Interviewer: The target is the phage tail tube protein GTA-gp10, from Bacillota: MKNSIPFELFDKNQYLYFDIQRLSELERVTGKSIINIANLEVGVNFCLLGLQIGLKHHHHKATLEFYAEKIEKYLEEGGSINEIGILIAKAIAATGIYGKDAKKRALAKDETEEIQDKEEKNEKQETE

The starting design is a nanobody: QVQLVESGGGMVQPGGSLRLSCAASGFTFSSYAMSWVRRAPGKGPEWVSVISSSGRKTSYADSVEGRFTISRDNAKNTLYLQMNSLKPEDTALYYCARTLYEDVPFFSYWGQGTQVTVSS

A model of the two together, with the target as the first chain:
Amino acid sequence: MKNSIPFELFDKNQYLYFDIQRLSELERVTGKSIINIANLEVGVNFCLLGLQIGLKHHHHKATLEFYAEKIEKYLEEGGSINEIGILIAKAIAATGIYGKDAKKRALAKDETEEIQDKEEKNEKQETE
Amino acid sequence: QVQLVESGGGMVQPGGSLRLSCAASGFTFSSYAMSWVRRAPGKGPEWVSVISSSGRKTSYADSVEGRFTISRDNAKNTLYLQMNSLKPEDTALYYCARTLYEDVPFFSYWGQGTQVTVSS
């Protein structure tokens, strides 16, 4: 999906996606403008609303309770609520609402830095 | 309550320079990445630059890289933007914004903005 963020924390082959209509819906349910959406303090409610709207194409009838159960299972498996918030924030920026350079950063993969960090850590562990 | 107050805007000719400041209060400034975001007349918000909480990492939009320098003084709770070689397309209302995630251009609070006008 163009301008989407892979979201496979719950199920395979899923992605977060926003367009202007979904951003407008997010503003309506949060009561904040797109500039101030995160003033709700990024927490459980932001994740629930962001998932409900951003995964709507996969689960158009899903309730907030449906996603609450998904998050609980993810946390039991050792997952982080912060990672969910990061992916939602990337999906919002990927709309281009904050300009093409913000969109470019949100869509950019950082796997090179992650791979290098893991390789350095593994090398240090091996030499100790 | 979180407050971000921008200052230092003004009218300059193309090629000129300005330094913007942002006074932060109501939160632990040194714990957050900070961004500059601008809104040109009739346009939506556009991310300009971000600086990590420590000040050690910076990033810029392609359109301003090499001309703008973001910096911060954590002891004074102040964010700065040095703008050099200004162009008419830099004309915008410039906002200081608290960034929730260091490497994601996503913002939790905004100031009221300071106007920068670049015209010949």
């Amino acid at each position: 999906m163009k301008n989407s963020i892979p979201f496979e924390l719950f199920d395979k082959n899923q992605y977060l996606y926003f367009d202007i209509q979904r951003l407008s819906e997010l503003e309506r349910v949060t009561g904040k403008s797109i500039i101030n959406i995160a003033n709700l303090e990024v927490g459980v409610n932001f994740c629930l609303l962001g998932l409900q709207i951003g995964l709507k194409h996969h689960h158009h009838k899903a309730t907030l309770e449906f996603y609450a159960e998904k998050i609980e299972k993810y946390l039991e498996e050792g997952g982080s609520i912060n990672e969910i918030g990061i992916l939602i924030a990337k999906a919002i920026a990927a709309t281009g609402i904050y300009g093409k350079d913000a969109k470019k950063r949100a869509l950019a993969k950082d796997e090179t830095e992650e791979i290098q960090d893991k390789e350095e850590k593994n090398e240090k562990q091996e030499t100790e | 309550q979180v407050q971000l107050v921008e200052s230092g805007g003004g009218m300059v000719q193309p090629g000129g320079s300005l330094r913007l400041s942002c006074a932060a209060s109501g939160f632990t400034f040194s714990s957050y990445a900070m961004s500059w975001v601008r809104r040109a007349p009739g346009k939506g918000p556009e991310w300009v630059s971000v600086i990590s909480s420590s000040g050690r990492k910076t990033s810029y939009a392609d359109s301003v890289e090499g001309r703008f320098t973001i910096s911060r003084d954590n002891a004074k709770n102040t964010l700065y933007l040095q703008m050099n070689s200004l162009k008419p397309e830099d004309t915008a209302l410039y906002y200081c914004a608290r960034t929730l995630y260091e490497d994601v251009p996503f913002f939790s609070y905004w100031g009221q903005g300071t106007q920068v006008t670049v015209s010949s």

How does it sit on the target?

Designer: Its CDR3 loop lays Tyr101, Val104 and Phe106 against a largely nonpolar helical surface around the target's Ala89. The framework helps, with Pro45 and Trp47 meeting the target's Tyr98 and Asp62 forming a salt bridge to the target's Lys104. Residues are numbered sequentially along each chain, not by an antibody scheme. All structures and outcomes here are computed predictions, untested by experiment.

Interviewer: What does Tyr109His do in CDR3?

Designer: The variant is predicted to bind better, so the change is kept. Tyrosine lies against the target's Asn39 and hydrogen-bonds to its Glu41, whereas histidine keeps only the Asn39 contact. Elsewhere, binder Pro105 gains packing against target Ala93, while binder Glu46 comes near the like-charged target Asp101. A small shift in seating may help, but these mixed effects do not clearly explain the gain.

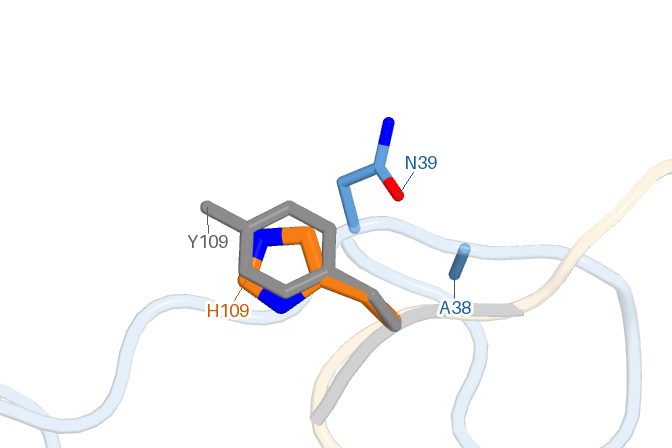
Tyr109His near target Ala38 and Asn39, with the old binder laid onto the new pose, the old side chain gray, the new one orange and target residues blue. Dashes in these pictures mark polar contacts in a single prediction; some don't hold up in repeat predictions, and the text doesn't count them.

Interviewer: And Asp103Tyr with Ser108Gly, both in CDR3?

Designer: That pair is expected to give a much weaker binder, with no reliable pose. In the best design so far, Asp103 forms a salt bridge with target Arg105, and Ser108 makes a backbone hydrogen bond to target Leu40. Tyrosine removes the charge and glycine may loosen the loop, so either could be responsible.

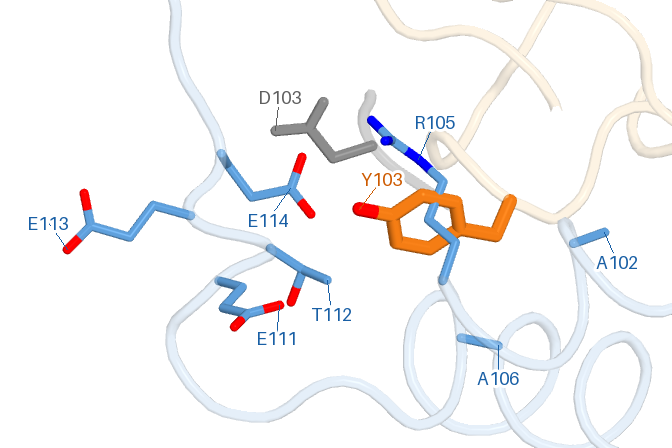
Asp103Tyr laid onto the earlier pose, near target Ala102, Arg105, Ala106 and Glu114.

Interviewer: What about Tyr101Ile together with Phe106Ile?

Designer: This variant is predicted to bind far worse and cannot be placed with confidence. Tyr101 normally covers the target's Gly85, Ile86 and Ala89, while Phe106 nestles among its Leu40, Phe46, Ala89 and Ile92. Isoleucine is hydrophobic too, but probably cannot replace the broad face of a ring at one or both sites.

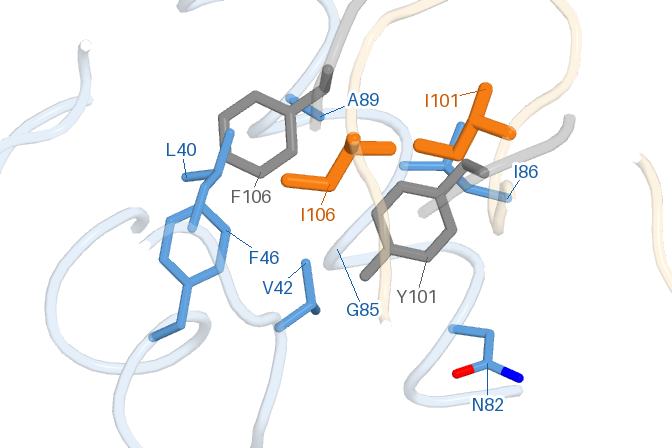
Tyr101Ile and Phe106Ile beside target Leu40, Phe46, Gly85, Ile86 and Ala89.

Interviewer: How does Phe106Ile fare alone?

Designer: It too is expected to be a far weaker binder, so this change is damaging by itself. There is no dependable pose to inspect, but a shorter, branched side chain probably underfills the hydrophobic hollow between the target's Leu40, Phe46, Ala89 and Ile92.

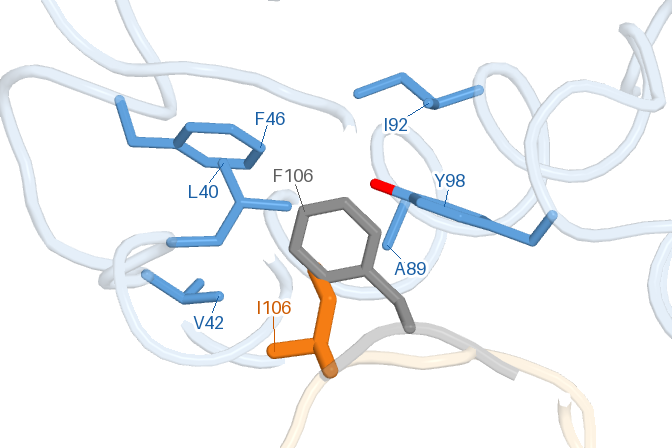
Phe106Ile among target Leu40, Phe46, Ala89, Ile92 and Tyr98.

Interviewer: And Tyr101Val alone?

Designer: The design is predicted to bind much worse, and its placement becomes uncertain. The target's Gly85 and Ala89 are small, leaving a shallow stretch of helix where the tyrosine ring can lie. Valine is probably too short to cover it.

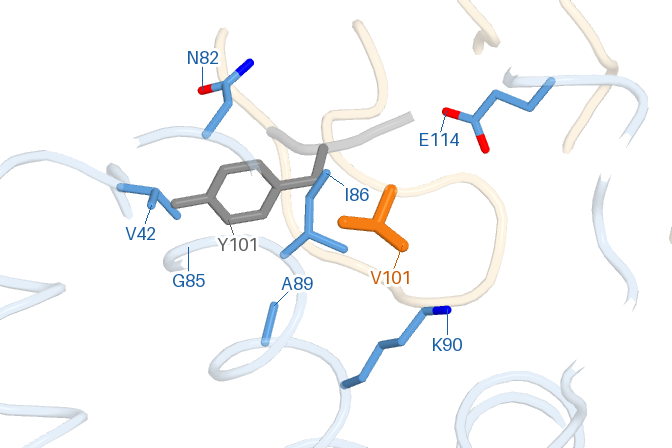
Tyr101Val facing target Asn82, Gly85, Ile86 and Ala89.

Interviewer: What happens with Ser108Trp?

Designer: A far weaker binder is expected, without a convincing pose. Ser108 bonds backbone to backbone with target Leu40, which requires the chains to come close. Tryptophan has the same backbone groups, but its bulk may prevent that approach or reshape the loop.

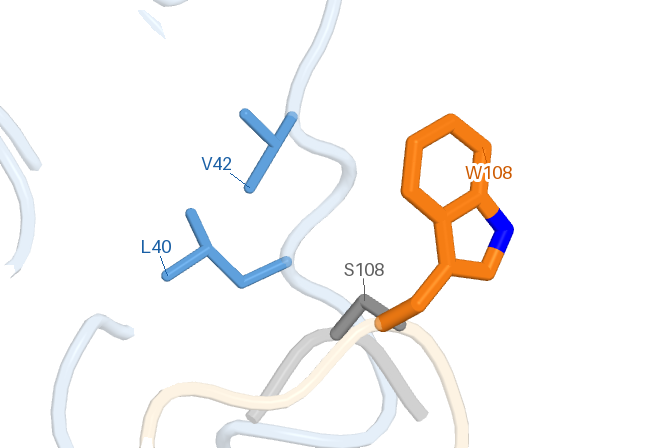
Ser108Trp next to target Leu40 and Val42.

Interviewer: Suppose Ser54Tyr in CDR2 comes with Phe106Pro?

Designer: That variant is predicted to bind far worse, and no trustworthy complex emerges. Ser54 has no consistent target contact to lose. Proline at 106 takes the ring out of the hollow by target Phe46 and constrains the backbone. Given Phe106Ile, it is the likelier cause, although neither change is isolated.

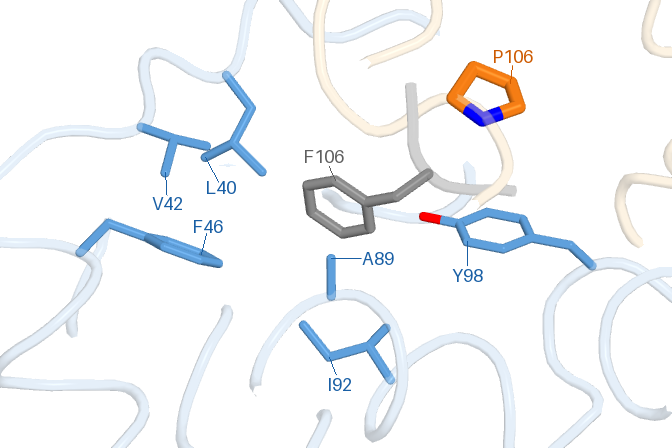
Phe106Pro laid onto the earlier pose, among target Leu40, Phe46, Ala89 and Ile92.

Interviewer: What about Asp103Tyr with Phe107His?

Designer: Together they are expected to make a much weaker binder, whose position is unresolved. The salt bridge to target Arg105 is no longer possible, and the CDR3 phenylalanine resting on target Tyr98 becomes smaller and more polar. Both variants containing Asp103Tyr fare badly, which casts suspicion on it without separating it from its partners.

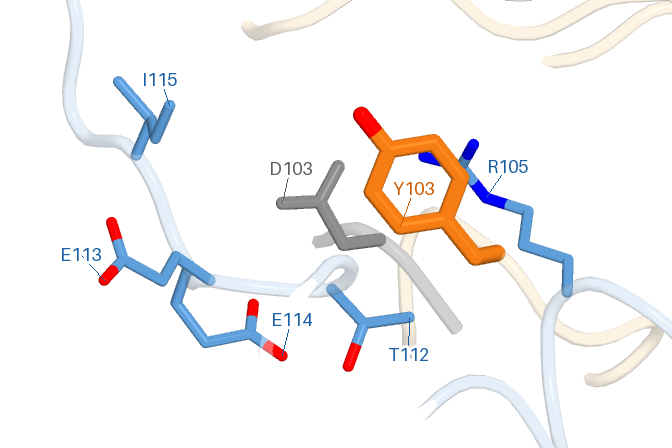
Asp103Tyr laid onto the earlier pose, near target Arg105, Thr112, Glu113 and Glu114.

Interviewer: How does Leu100Ile in CDR3 compare?

Designer: It is predicted to bind about as well as the best design so far, so leucine stays. Both side chains rest on target Val42, suggesting that this nonpolar contact tolerates different branching.

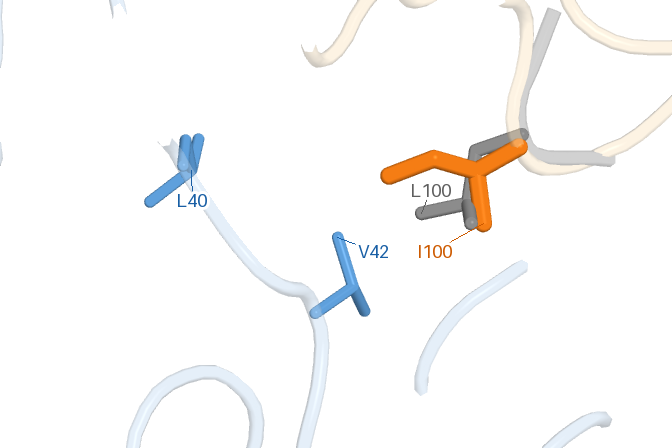
Leu100Ile beside target Leu40 and Val42.

Interviewer: And Thr58Val in CDR2 with Val104Ile in CDR3?

Designer: Predicted binding is essentially unchanged, and neither is carried forward. Position 58 has no stable contact with either side chain. Ile104 keeps valine's packing on the target's Ala89 and Lys90 and also reaches its Ile86, while binder Asp103 gains a backbone hydrogen bond to target Arg105. Added contacts do not necessarily improve a design.

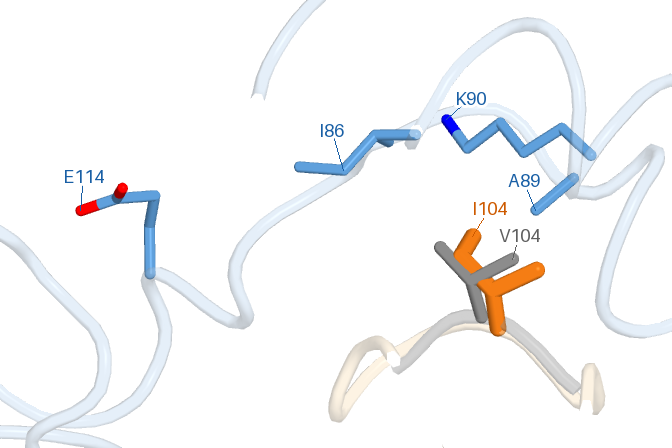
Val104Ile against target Ile86, Ala89 and Lys90.

Interviewer: What does Val104Tyr do?

Designer: This one is expected to be a far weaker binder, with no settled pose. Valine fits against the target helix at Ala89 and Lys90. The space seems to accommodate isoleucine, but a tyrosine ring may crowd it and displace the loop.

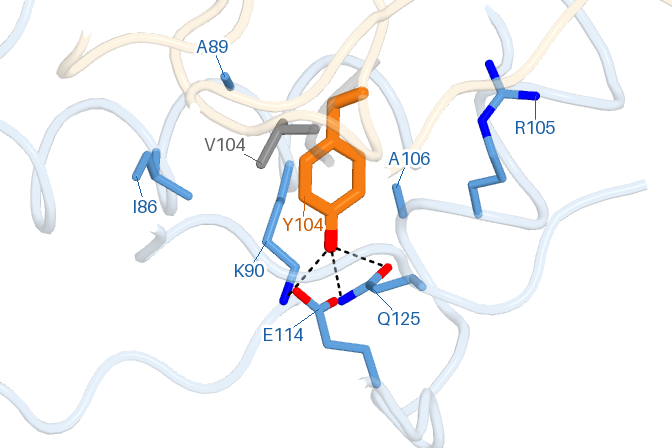
Val104Tyr near target Ile86, Ala89, Lys90 and Arg105.

Interviewer: What about Thr99Asn, at the start of CDR3?

Designer: It is predicted to bind better and becomes the best design so far. Neither threonine nor asparagine touches the target consistently, but binder Ser108 gains a backbone hydrogen bond with target Asn39. The benefit may therefore be indirect, through the way position 99 shapes the loop.

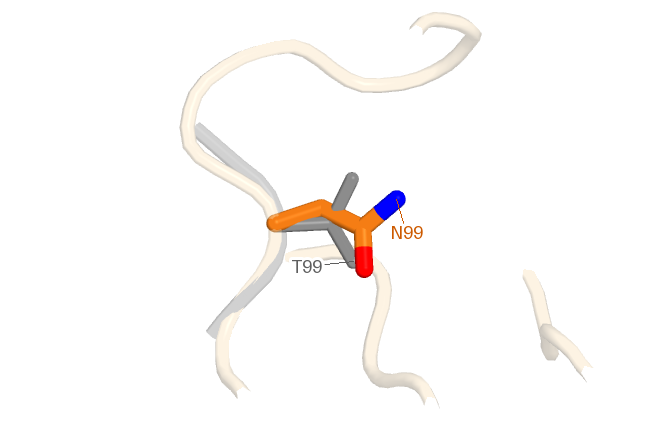
Thr99Asn, with no target residue close enough to be drawn.

Interviewer: And Val104Asn on that design?

Designer: The variant is predicted to bind much worse and lacks a reliable pose. Asparagine is close to valine in size, but brings a polar amide to the spot against target Ala89 and Lys90, probably without good hydrogen-bond partners. Taken with isoleucine and tyrosine, this suggests that position 104 needs both modest size and nonpolar character.

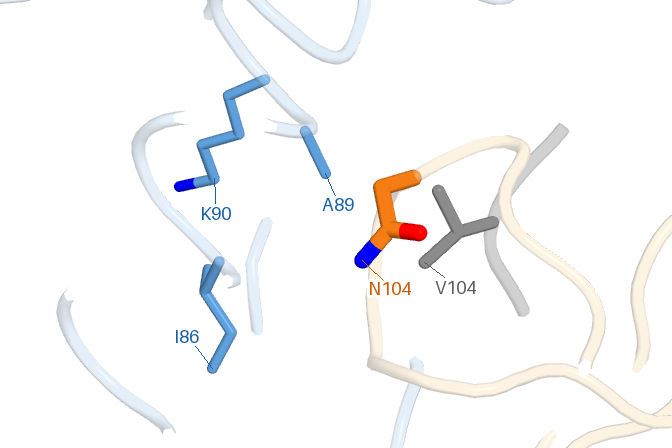
Val104Asn facing target Ile86, Ala89 and Lys90.

Interviewer: How does His109Ser fare?

Designer: It is expected to be a similarly strong binder, so histidine remains. Here histidine only grazes the target's Ala38 and Asn39, and serine just brushes Asn39. Binder Trp110 loses a hydrogen bond to the backbone of target Ile35, at no evident net cost.

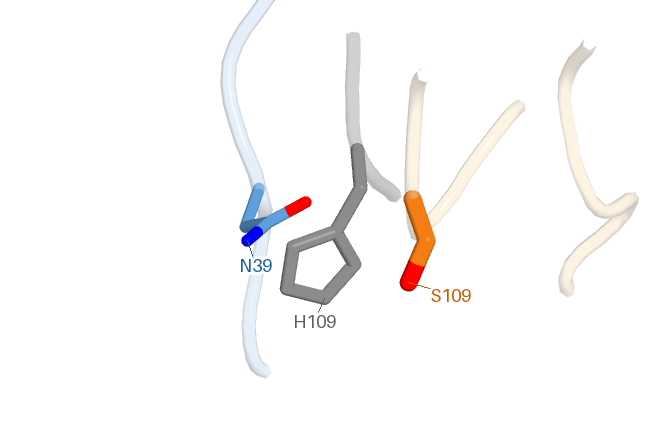
His109Ser next to target Asn39.

Interviewer: What about Ser31Gly in CDR1 with Leu100Val?

Designer: A stronger binder is expected, and both changes are kept. Position 31 makes no lasting contact before or after, and valine preserves leucine's contact with target Val42. Around them, binder Tyr95 gains packing on target Ile37, and the backbone bond of Ser108 moves from target Asn39 to Leu40. Binder Trp110 loses its hydrogen bond and packing with target Ile35. The interface seems to settle differently, but neither change can be credited alone.

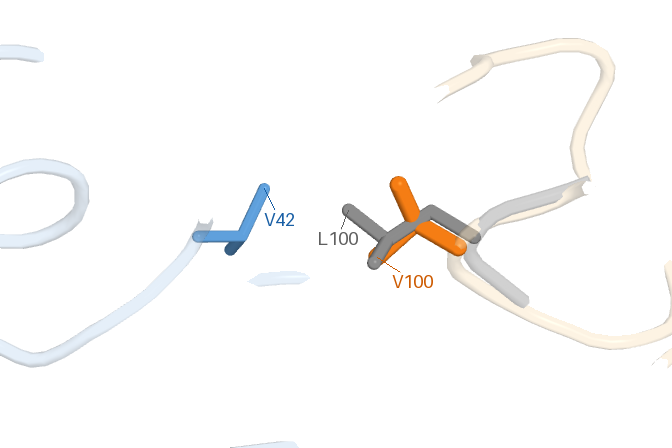
Leu100Val beside target Val42.

Interviewer: How do Tyr101Ile and Phe106Ile behave in this background?

Designer: The variant is again predicted to bind far worse, with no credible placement. In the best design so far, Tyr101 still covers the target helix at Gly85, and Phe106 still occupies the hollow by target Phe46. The intervening changes evidently do not compensate for losing both rings.

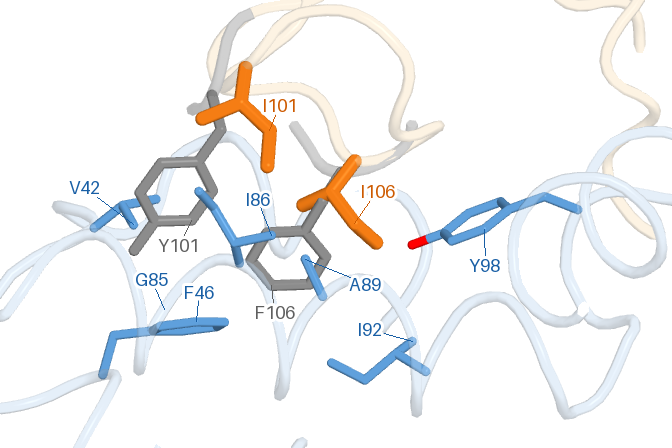
Tyr101Ile and Phe106Ile among target Phe46, Gly85, Ile86, Ala89 and Ile92.

Interviewer: And Tyr101Gln?

Designer: It is expected to be a much weaker binder, and its pose is uncertain. Glutamine reaches farther than valine, but is flexible and polar. Neither offers a broad ring to the target's Gly85, Ile86 and Ala89, which may explain why both fall short.

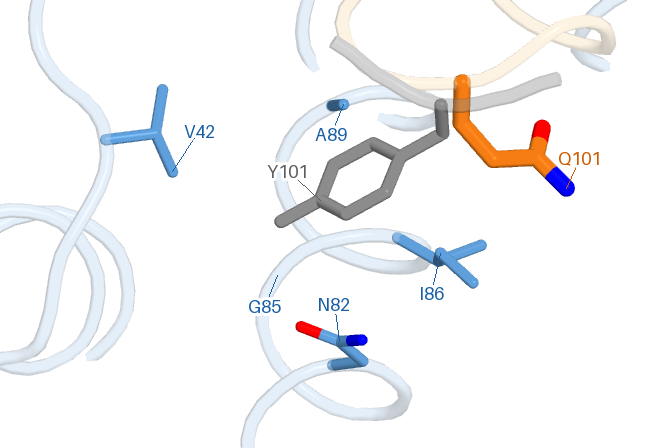
Tyr101Gln laid onto the earlier pose, facing target Asn82, Gly85, Ile86 and Ala89.

Interviewer: Which design comes out best overall?

Designer: The one carrying Ser31Gly, Thr99Asn, Leu100Val and Tyr109His. It is predicted to bind far better than the start, with a confidently modelled interface.

Its sequence is: QVQLVESGGGMVQPGGSLRLSCAASGFTFSGYAMSWVRRAPGKGPEWVSVISSSGRKTSYADSVEGRFTISRDNAKNTLYLQMNSLKPEDTALYYCARNVYEDVPFFSHWGQGTQVTVSS

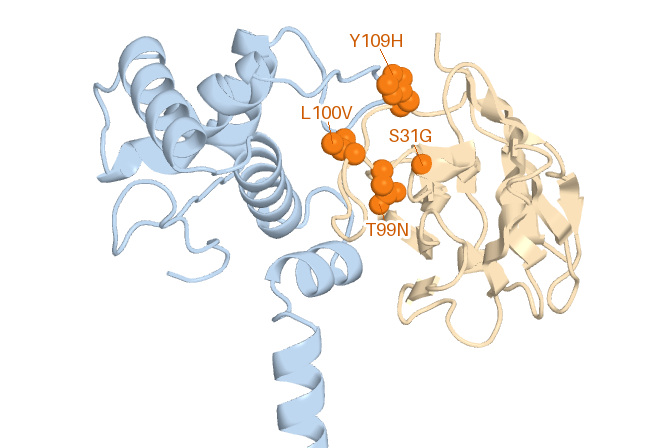
The whole final complex, with the target pale blue, the binder pale orange and side chains that differ from the start as orange spheres.

Interviewer: So what does this target want from a binder?

Designer: The predictions favor a CDR3 that fits closely over the nonpolar surface around the target's Ala89. That means aromatic rings at binder positions 101 and 106, tyrosine on the helix and phenylalanine in the hollow, with valine or isoleucine at 104. They also favor a small residue such as serine at 108, where the backbone pairs with the target's loop. Keeping Asp103 for target Arg105 and Phe107 for target Tyr98 looks prudent, though that evidence comes from paired changes. Framework residues Pro45, Trp47 and Asp62 contribute contacts too, but no variant probes them.

The room for adjustment lies near the ends of CDR3, where the predictions favor asparagine over threonine at 99, accept leucine, isoleucine or valine at 100, and allow histidine or serine at 109. They argue against removing the rings at 101 or 106, placing a polar or aromatic side chain at 104, and crowding 108 with a bulky one.